Swapping Side Chains on a Helical Binder for an SLT Domain Protein

The surface covered here is a helical patch of aromatic and acidic side chains, flanked by a loop with more acid, a proline and a glycine. It belongs to a transglycosylase SLT domain-containing protein from a Chloroflexota bacterium, and the binder is a 77-residue helical minibinder. All structures and outcomes below are computed by a structure prediction model; no assay has measured any of this binding.

The target sequence: MVLAEPRLREVLRAAGWPRSELDNAVTIAFHESRWNPRAINSDDPSGGSYGLFQINGWWKYFGEDEVGERFDPVLAVRPLYNARYALRIWRKSGWKPWSTKRFI

The starting binder: SKLEEELEELIERLKELAEKNPKYINVYNQVIEYKRRSEKLVEKLGADSPEGKKVMERLTKKMIEFIKFVLKFAASQ

Predicted structure:
């Protein structure tokens, strides 16, 4: 079930994304998942890429070390969980982990 | 150490894989940046201290296991 943009923006606000970054986050999520919270790419060599922001298996293995909480791929298809975890990453590293940053 | 030598060998194999196939560039860069930060943490803790040695060993083993997973995935393609 692909999200419409207004619903995605509600999810991003609820996750805590700063207003200044909402347009960027909408754009990144579009190029990562086309706003499909159930998008899964099993061809990612780190153990898959999951959900709105295509967060990958690296964060399952190293998320606790990197951002204080391991990423759970089971929860990854939940829009709010994925957007909150992407915010943890963004607060640490900005958009560096997303090659789709070229679109913002 | 033997673990550090194994890690360096595995990183070189991952680098070669990423040079041949763009699919692996991201995981390679993630490992390199993680290694850099791990080394800084160990330096701050004291590389010769018991705490620094334990952290170095733990982080090195995690990187080794992750790279082996990635190389096994690549071999299965």
């Amino acid at each position: 079930m692909v999200l419409a943009e207004p619903r995605l923006r509600e999810v991003l606000r609820a996750a805590g994304w700063p207003r200044s970054e909402l347009d960027n986050a909408v754009t990144i999520a579009f190029h990562e998942s086309r706003w499909n919270p159930r998008a899964i790419n099993s061809d990612d060599p780190s153990g898959g890429s999951y959900g709105l922001f295509q967060i990958n298996g690296w964060w399952k293995y190293f998320g606790e070390d990197e951002v204080g909480e391991r990423f759970d791929p089971v929860l990854a298809v939940r829009p709010l969980y994925n957007a909150r975890y992407a915010l943890r990453i963004w607060r640490k590293s900005g958009w560096k982990p997303w090659s789709t940053k070229r679109f913002i | 150490s033997k673990l550090e030598e194994e890690l360096e060998e595995l990183i070189e194999r991952l680098k070669e894989l990423a040079e041949k196939n763009p699919k692996y560039i991201n995981v390679y860069n993630q490992v390199i940046e993680y290694k850099r930060r791990s080394e800084k943490l160990v330096e701050k803790l004291g590389a010769d201290s018991p705490e620094g040695k334990k952290v170095m060993e733990r982080l090195t083993k995690k990187m080794i296991e992750f790279i082996k997973f990635v190389l096994k995935f690549a071999a299965s393609q």

Two binder helices make the contacts. From helix 2, Lys23 and Tyr24 meet the loop around the target's Asp43 and Pro45, while Gln30, Tyr34 and Arg37 reach the target's helical patch: Trp58, Phe62, Asp65 and Glu66. From helix 3, Arg58 and Lys62 pair with the target's Asp65, Phe66 lies against Ser46, Trp58, Tyr61 and Phe62, and Phe73 covers Asp43 and Pro45. Each round tries a swap on the reference, meaning the best design so far.

How does lysine in place of Arg37 affect binding? This helix 2 arginine forms a salt bridge with the target's Glu66, but it also sits near the target's Lys92, another positive charge. Binding is predicted to improve, and the lysine version becomes the reference. Lys37 keeps the salt bridge and no longer crowds Lys92, so relief from like-charge repulsion is a plausible reason.

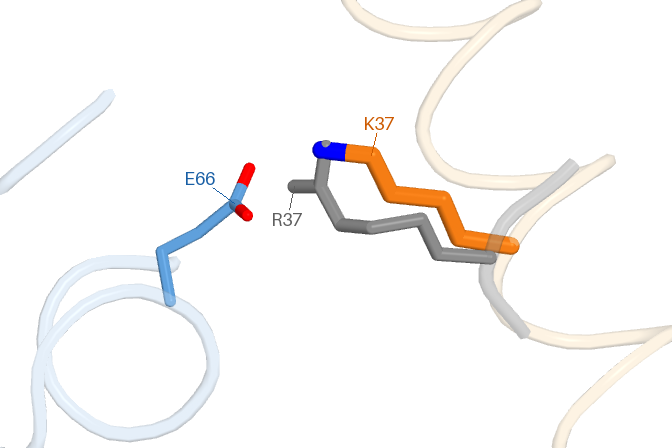
Lysine in place of the binder's Arg37, with the target's Glu66. In every panel, a dashed line is a polar contact in that particular model; only those that persist from model to model count as bonds in the text.

Good or bad for binding: tyrosine in place of Lys23? The lysine, on helix 2, forms a salt bridge with the target's Asp43 and rests on Pro45. Bad, by a wide margin, the model predicts; the reference stays. Tyr23 still covers Asp43 and Pro45 and hydrogen-bonds to the backbone of Asp43 and Asp44, but it has no charge to offer Asp43, which probably matters here. Contacts from the binder's Val27 and Met63 also disappear.

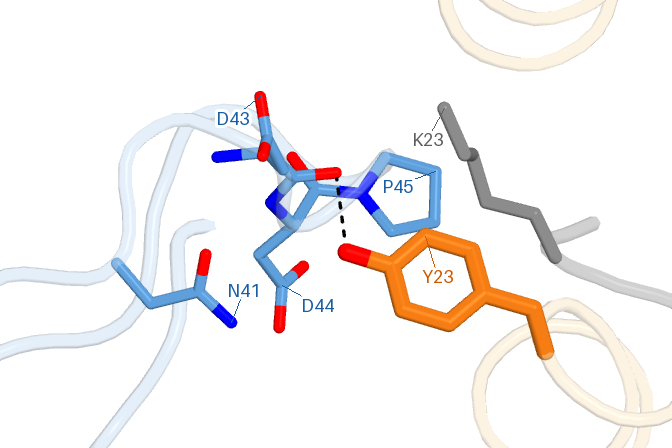
Tyrosine in place of the binder's Lys23, with the target's Asn41, Asp43, Asp44 and Pro45.

If glutamine took the place of Phe73, would the binder lose grip on the target? This phenylalanine, on helix 3, lies over the target's Asp43 and Pro45. Yes, its grip is predicted to loosen, and the reference is kept. Gln73 finds no lasting contact with the target, and Lys23 loses its hold on Pro45. A polar side chain is likely a poor stand-in for a greasy ring beside proline.

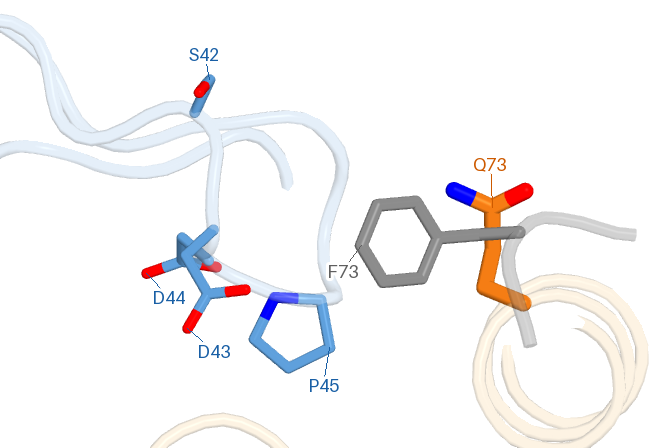
Glutamine in place of the binder's Phe73, with the target's Ser42, Asp43, Asp44 and Pro45.

Would glutamine in place of Lys62 beat the reference? Lys62, on helix 3, lies along the target's Phe62, hydrogen-bonds to the backbone of Tyr61 and forms a salt bridge with Asp65. Probably not; the variant is predicted to fall short, so the reference stands. Gln62 keeps the first two contacts but has only a hydrogen bond for Asp65. Losing the positive charge next to an acid is the likely cost.

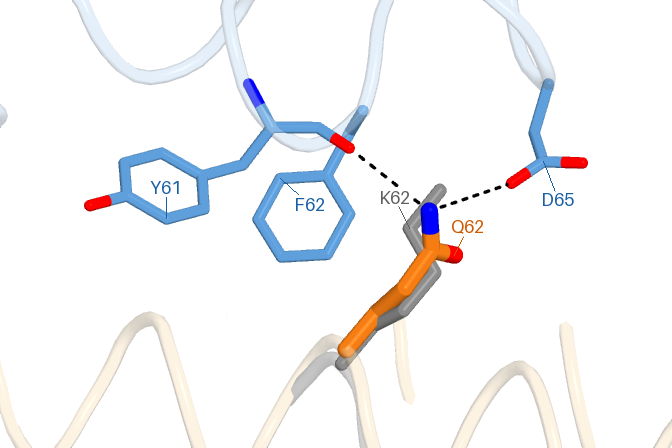
Glutamine in place of the binder's Lys62, with the target's Tyr61, Phe62 and Asp65.

What does isoleucine in place of Phe66 do to binding? The phenylalanine, on helix 3, touches the target's Ser46, Trp58, Tyr61 and Phe62. Binding is predicted to suffer badly, and the swap is dropped. The model no longer places the binder with confidence, so there are no new contacts to read. Isoleucine is greasy too, which suggests that the aromatic ring itself matters.

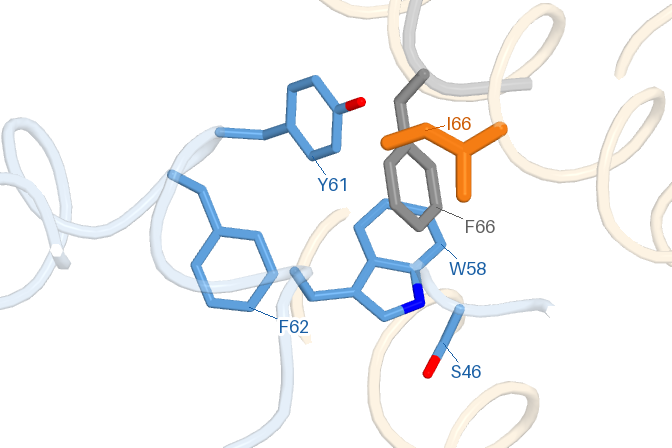
Isoleucine in place of the binder's Phe66, with the target's Ser46, Trp58, Tyr61 and Phe62.

Good or bad for binding: isoleucine in place of Gln30 together with tyrosine in place of Phe73? Gln30, on helix 2, lies against the target's Trp58; Phe73 covers Asp43 and Pro45. Bad, according to the prediction, and the reference is unchanged. Ile30 touches Trp58 and Phe62, and Tyr73 hydrogen-bonds to Asp43 while resting on Asp44 and Pro45. Those contacts look reasonable and don't explain the drop, though Tyr34 loses Trp58 and Lys62 loses its bond to the Tyr61 backbone. The round can't say which swap is at fault.

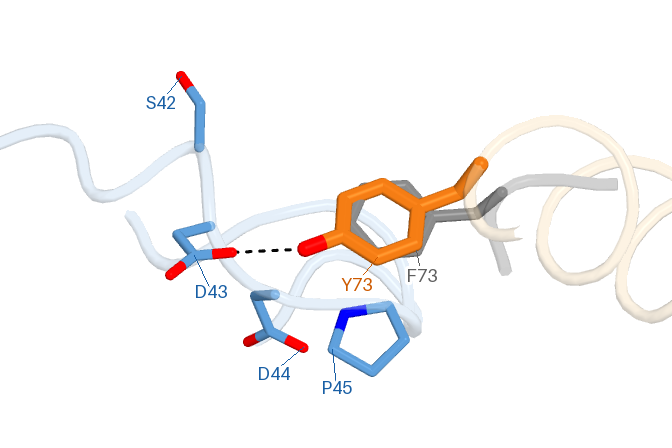
Tyrosine in place of the binder's Phe73, with the target's Ser42, Asp43, Asp44 and Pro45.

With tryptophan in place of Tyr24 and serine in place of Tyr34, would the binder lose its grip? Both tyrosines are on helix 2: Tyr24 rests on the target's Pro45, while Tyr34 covers Trp58 and Phe62 and hydrogen-bonds to Asp65. Yes, the grip is predicted to loosen greatly, and the pair is set aside. The model gives no trustworthy placement for either new residue. Serine is far too small to cover two aromatic residues, a likely contributor, but the swaps are not separated.

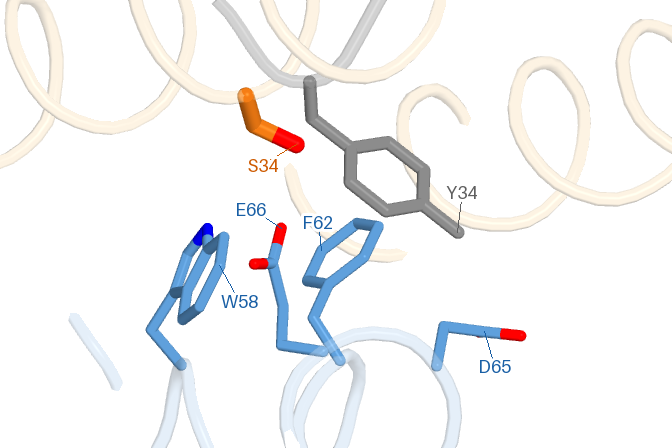
Serine in place of the binder's Tyr34, with the target's Trp58, Phe62, Asp65 and Glu66.

Would asparagine in place of Glu65 outdo the reference? This helix 3 glutamate touches the target's Tyr61. Probably not; the two are predicted to come out about even, and the reference remains. Asn65 makes no lasting contact with the target, so the one it replaces seems to contribute little.

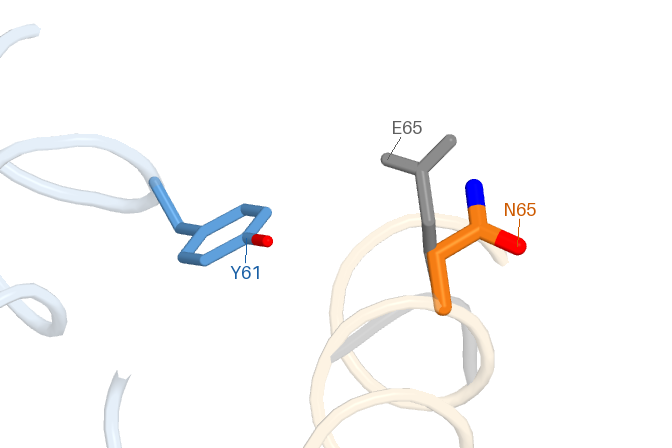
Asparagine in place of the binder's Glu65, with the target's Tyr61.

How does tryptophan in place of Tyr34 affect binding? The tyrosine covers the target's Trp58 and Phe62 and hydrogen-bonds to Asp65. Binding is predicted to be essentially unaltered, so the reference holds its place. Trp34 covers Trp58, Phe62, Asp65 and Glu66, but no hydrogen bond is seen. Broader aromatic contact may make up for that loss.

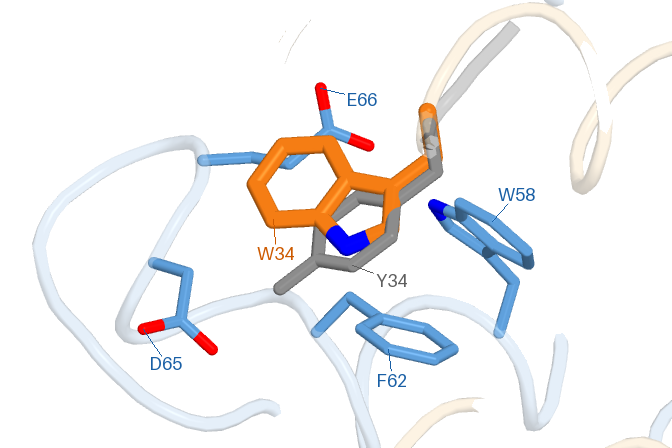
Tryptophan in place of the binder's Tyr34, with the target's Trp58, Phe62, Asp65 and Glu66.

Good or bad for binding: lysine in place of Phe66? The phenylalanine still lies among the target's Ser46, Trp58, Tyr61 and Phe62. Very bad, the model predicts, and the reference is untouched. No reliable placement emerges. A charged, non-aromatic chain probably suits this aromatic pocket poorly, even with acids elsewhere on the surface.

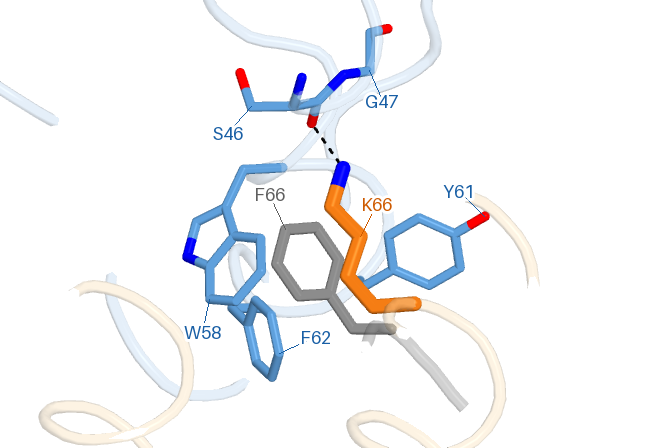
Lysine in place of the binder's Phe66, with the target's Ser46, Gly47, Trp58, Tyr61 and Phe62.

If alanine replaced Lys23 and tryptophan replaced Phe73, would the grip weaken? Lys23 pairs with the target's Asp43 and rests on Pro45; Phe73 covers the same two residues. Yes, a looser grip is predicted, and the reference stays. Trp73 still covers Asp43 and Pro45, but Ala23 scarcely reaches Pro45 and has no charge for Asp43. Losing that charge may well hurt, though the tryptophan's share is unknown. Gln30 gains a hydrogen bond to Asn56, while Arg58 loses its salt bridge with Asp65.

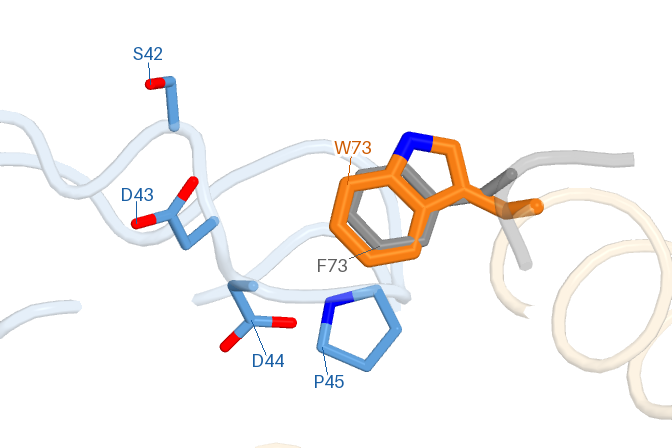
Tryptophan in place of the binder's Phe73, with the target's Ser42, Asp43, Asp44 and Pro45.

Would leucine in place of Val70 be an advance on the reference? Val70, on helix 3, rests on the target's Pro45. Probably not; it is predicted to fall short, and valine is retained. Leu70 still meets Pro45, but Val27 and Phe69 lose contact with Ser46, and Met63 with Phe62. The larger side chain may disturb the fit around it.

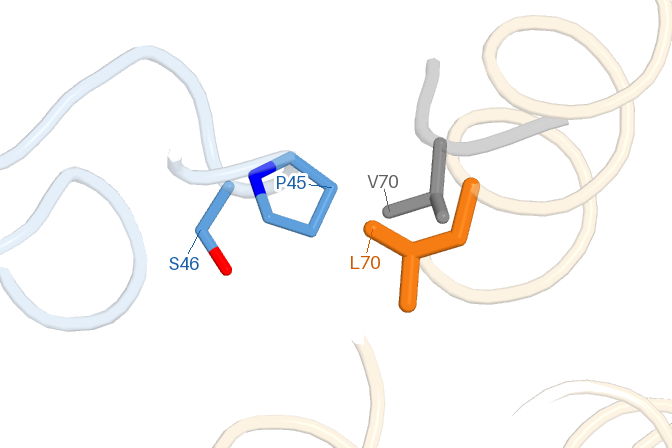
Leucine in place of the binder's Val70, with the target's Pro45 and Ser46.

What happens to binding with tyrosine in place of Gln30? The glutamine lies against the target's Trp58. Binding is predicted to improve, and Tyr30 joins Lys37 in the new reference. Tyr30 also lies against Trp58, and an aromatic ring is likely a better partner for tryptophan than a polar amide.

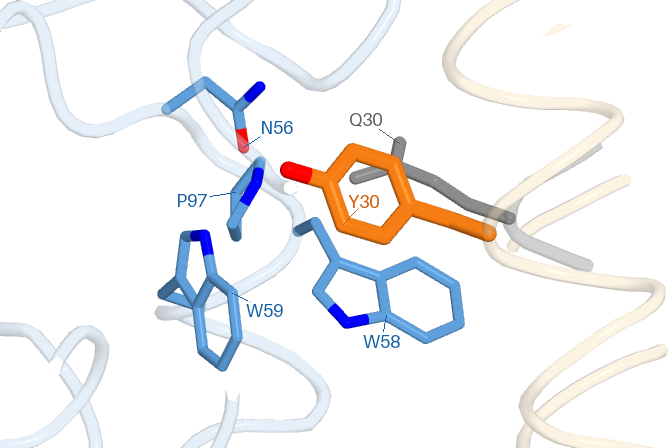
Tyrosine in place of the binder's Gln30, with the target's Asn56, Trp58, Trp59 and Pro97.

Good or bad for binding: lysine in place of Tyr24 along with methionine in place of Phe66? Tyr24 rests on the target's Pro45, and Phe66 touches Ser46, Trp58, Tyr61 and Phe62. Bad, and heavily so, in the prediction; neither swap is carried forward. The model can't settle on a placement for either residue. Both swaps remove an aromatic ring, which may be the trouble, but their shares can't be split.

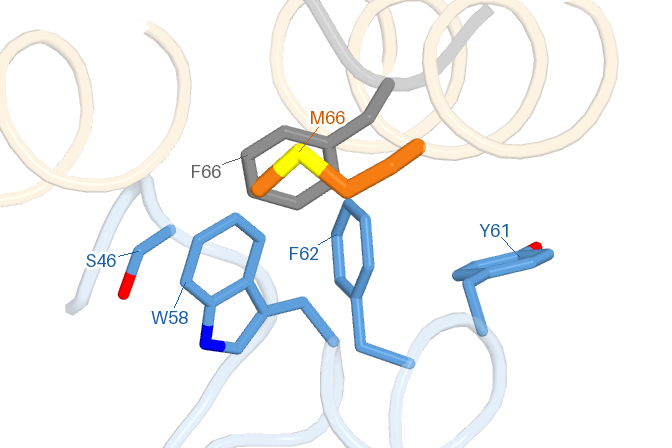
Methionine in place of the binder's Phe66, with the target's Ser46, Trp58, Tyr61 and Phe62.

If leucine took the place of Phe66, would the binder hold less well? The phenylalanine has the same four target neighbors as before. Yes, its grip is predicted to loosen sharply, and the reference is kept. Leu66 reaches only Trp58 and Phe62, losing Ser46 and Tyr61. Tyr30 picks up Phe62 and Tyr34 picks up Glu66, but that apparently doesn't compensate for the missing ring.

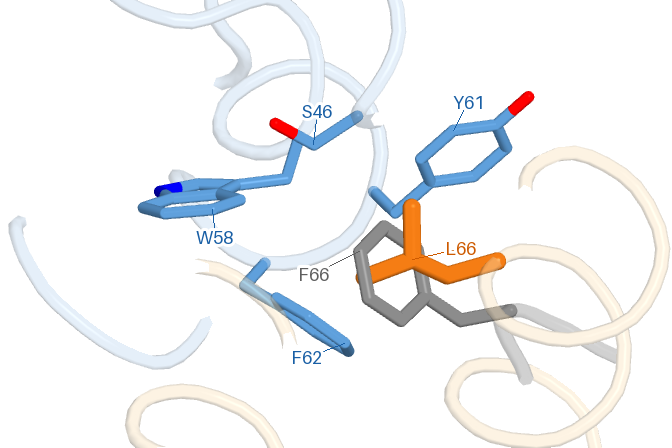
Leucine in place of the binder's Phe66, with the target's Ser46, Trp58, Tyr61 and Phe62.

Would arginine in place of Lys37 beat the reference? Lys37 forms a salt bridge with the target's Glu66. Probably not; the model expects it to fall short, so lysine stays. Arg37 keeps that salt bridge but again sits close to the target's Lys92, and the like charges probably count against it.

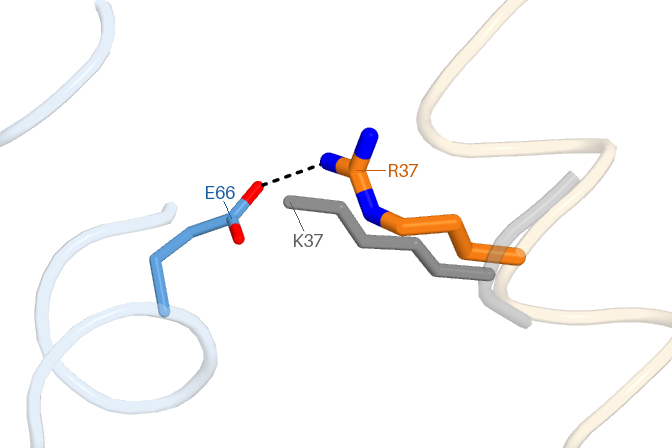
Arginine in place of the binder's Lys37, with the target's Glu66.

How do phenylalanine in place of Tyr34 and arginine in place of Leu59 together affect binding? Tyr34 covers the target's Trp58 and Phe62 and hydrogen-bonds to Asp65; Leu59, on helix 3, only grazes Asp65. Binding is predicted to improve, and both swaps enter the reference. Phe34 covers Trp58, Phe62, Asp65 and Glu66, while Arg59 forms a salt bridge with Asp65. The added charge pairing is a likely help, but the gain belongs to the pair, since neither swap is tried alone.

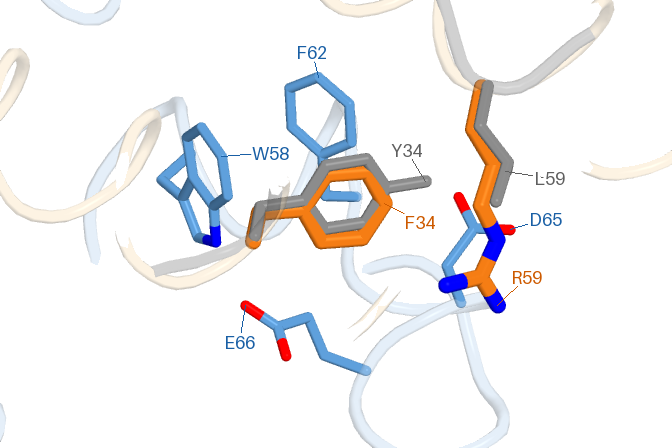
Phenylalanine in place of the binder's Tyr34 and arginine in place of Leu59, with the target's Trp58, Phe62, Asp65 and Glu66.

That last reference is the overall best. It carries Tyr30, Phe34, Lys37 and Arg59, and is predicted to bind far better than the starting design.

The final binder: SKLEEELEELIERLKELAEKNPKYINVYNYVIEFKRKSEKLVEKLGADSPEGKKVMERRTKKMIEFIKFVLKFAASQ

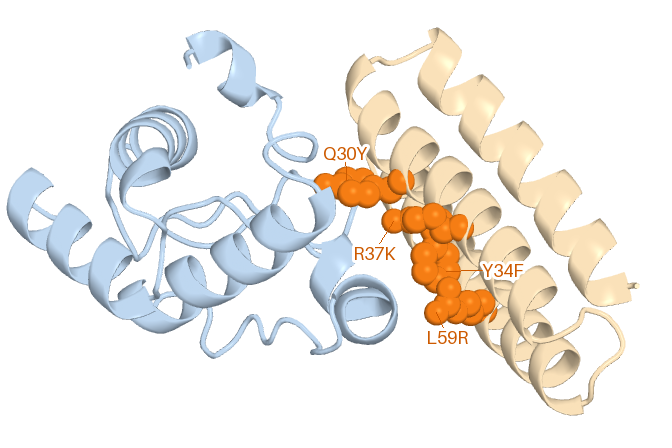
The whole final complex, with the target in pale blue, the binder in pale orange and the side chains that differ from the start as orange spheres.

What, then, does this target want from a binder? The predictions favor phenylalanine at position 66 above all, set among the target's Ser46, Trp58, Tyr61 and Phe62: isoleucine, leucine and lysine each do far worse, as does methionine in a paired swap. Around it, they favor a large aromatic at position 34, where tyrosine and tryptophan come out even and phenylalanine appears in the best design, and tyrosine over glutamine at position 30, against Trp58.

The acidic residues call for positive charge. Lysine suits position 62, facing Asp65, and position 23, facing Asp43, though one of the two tests at 23 came with a second swap. Arginine at 59 looks promising beside Asp65, but is untested alone. At 37, lysine is favored over arginine, as it meets Glu66 without crowding Lys92.

Near Pro45, the predictions favor keeping valine at 70 and phenylalanine at 73. Glutamine at 73 does worse by itself; tyrosine and tryptophan there were tried only alongside other swaps, so their verdict is open, as it is for changes at Tyr24. Position 65 seems tolerant, at least of asparagine. The things to avoid are losing the ring at 66, giving up positive charge beside the acids, and placing an arginine close to Lys92.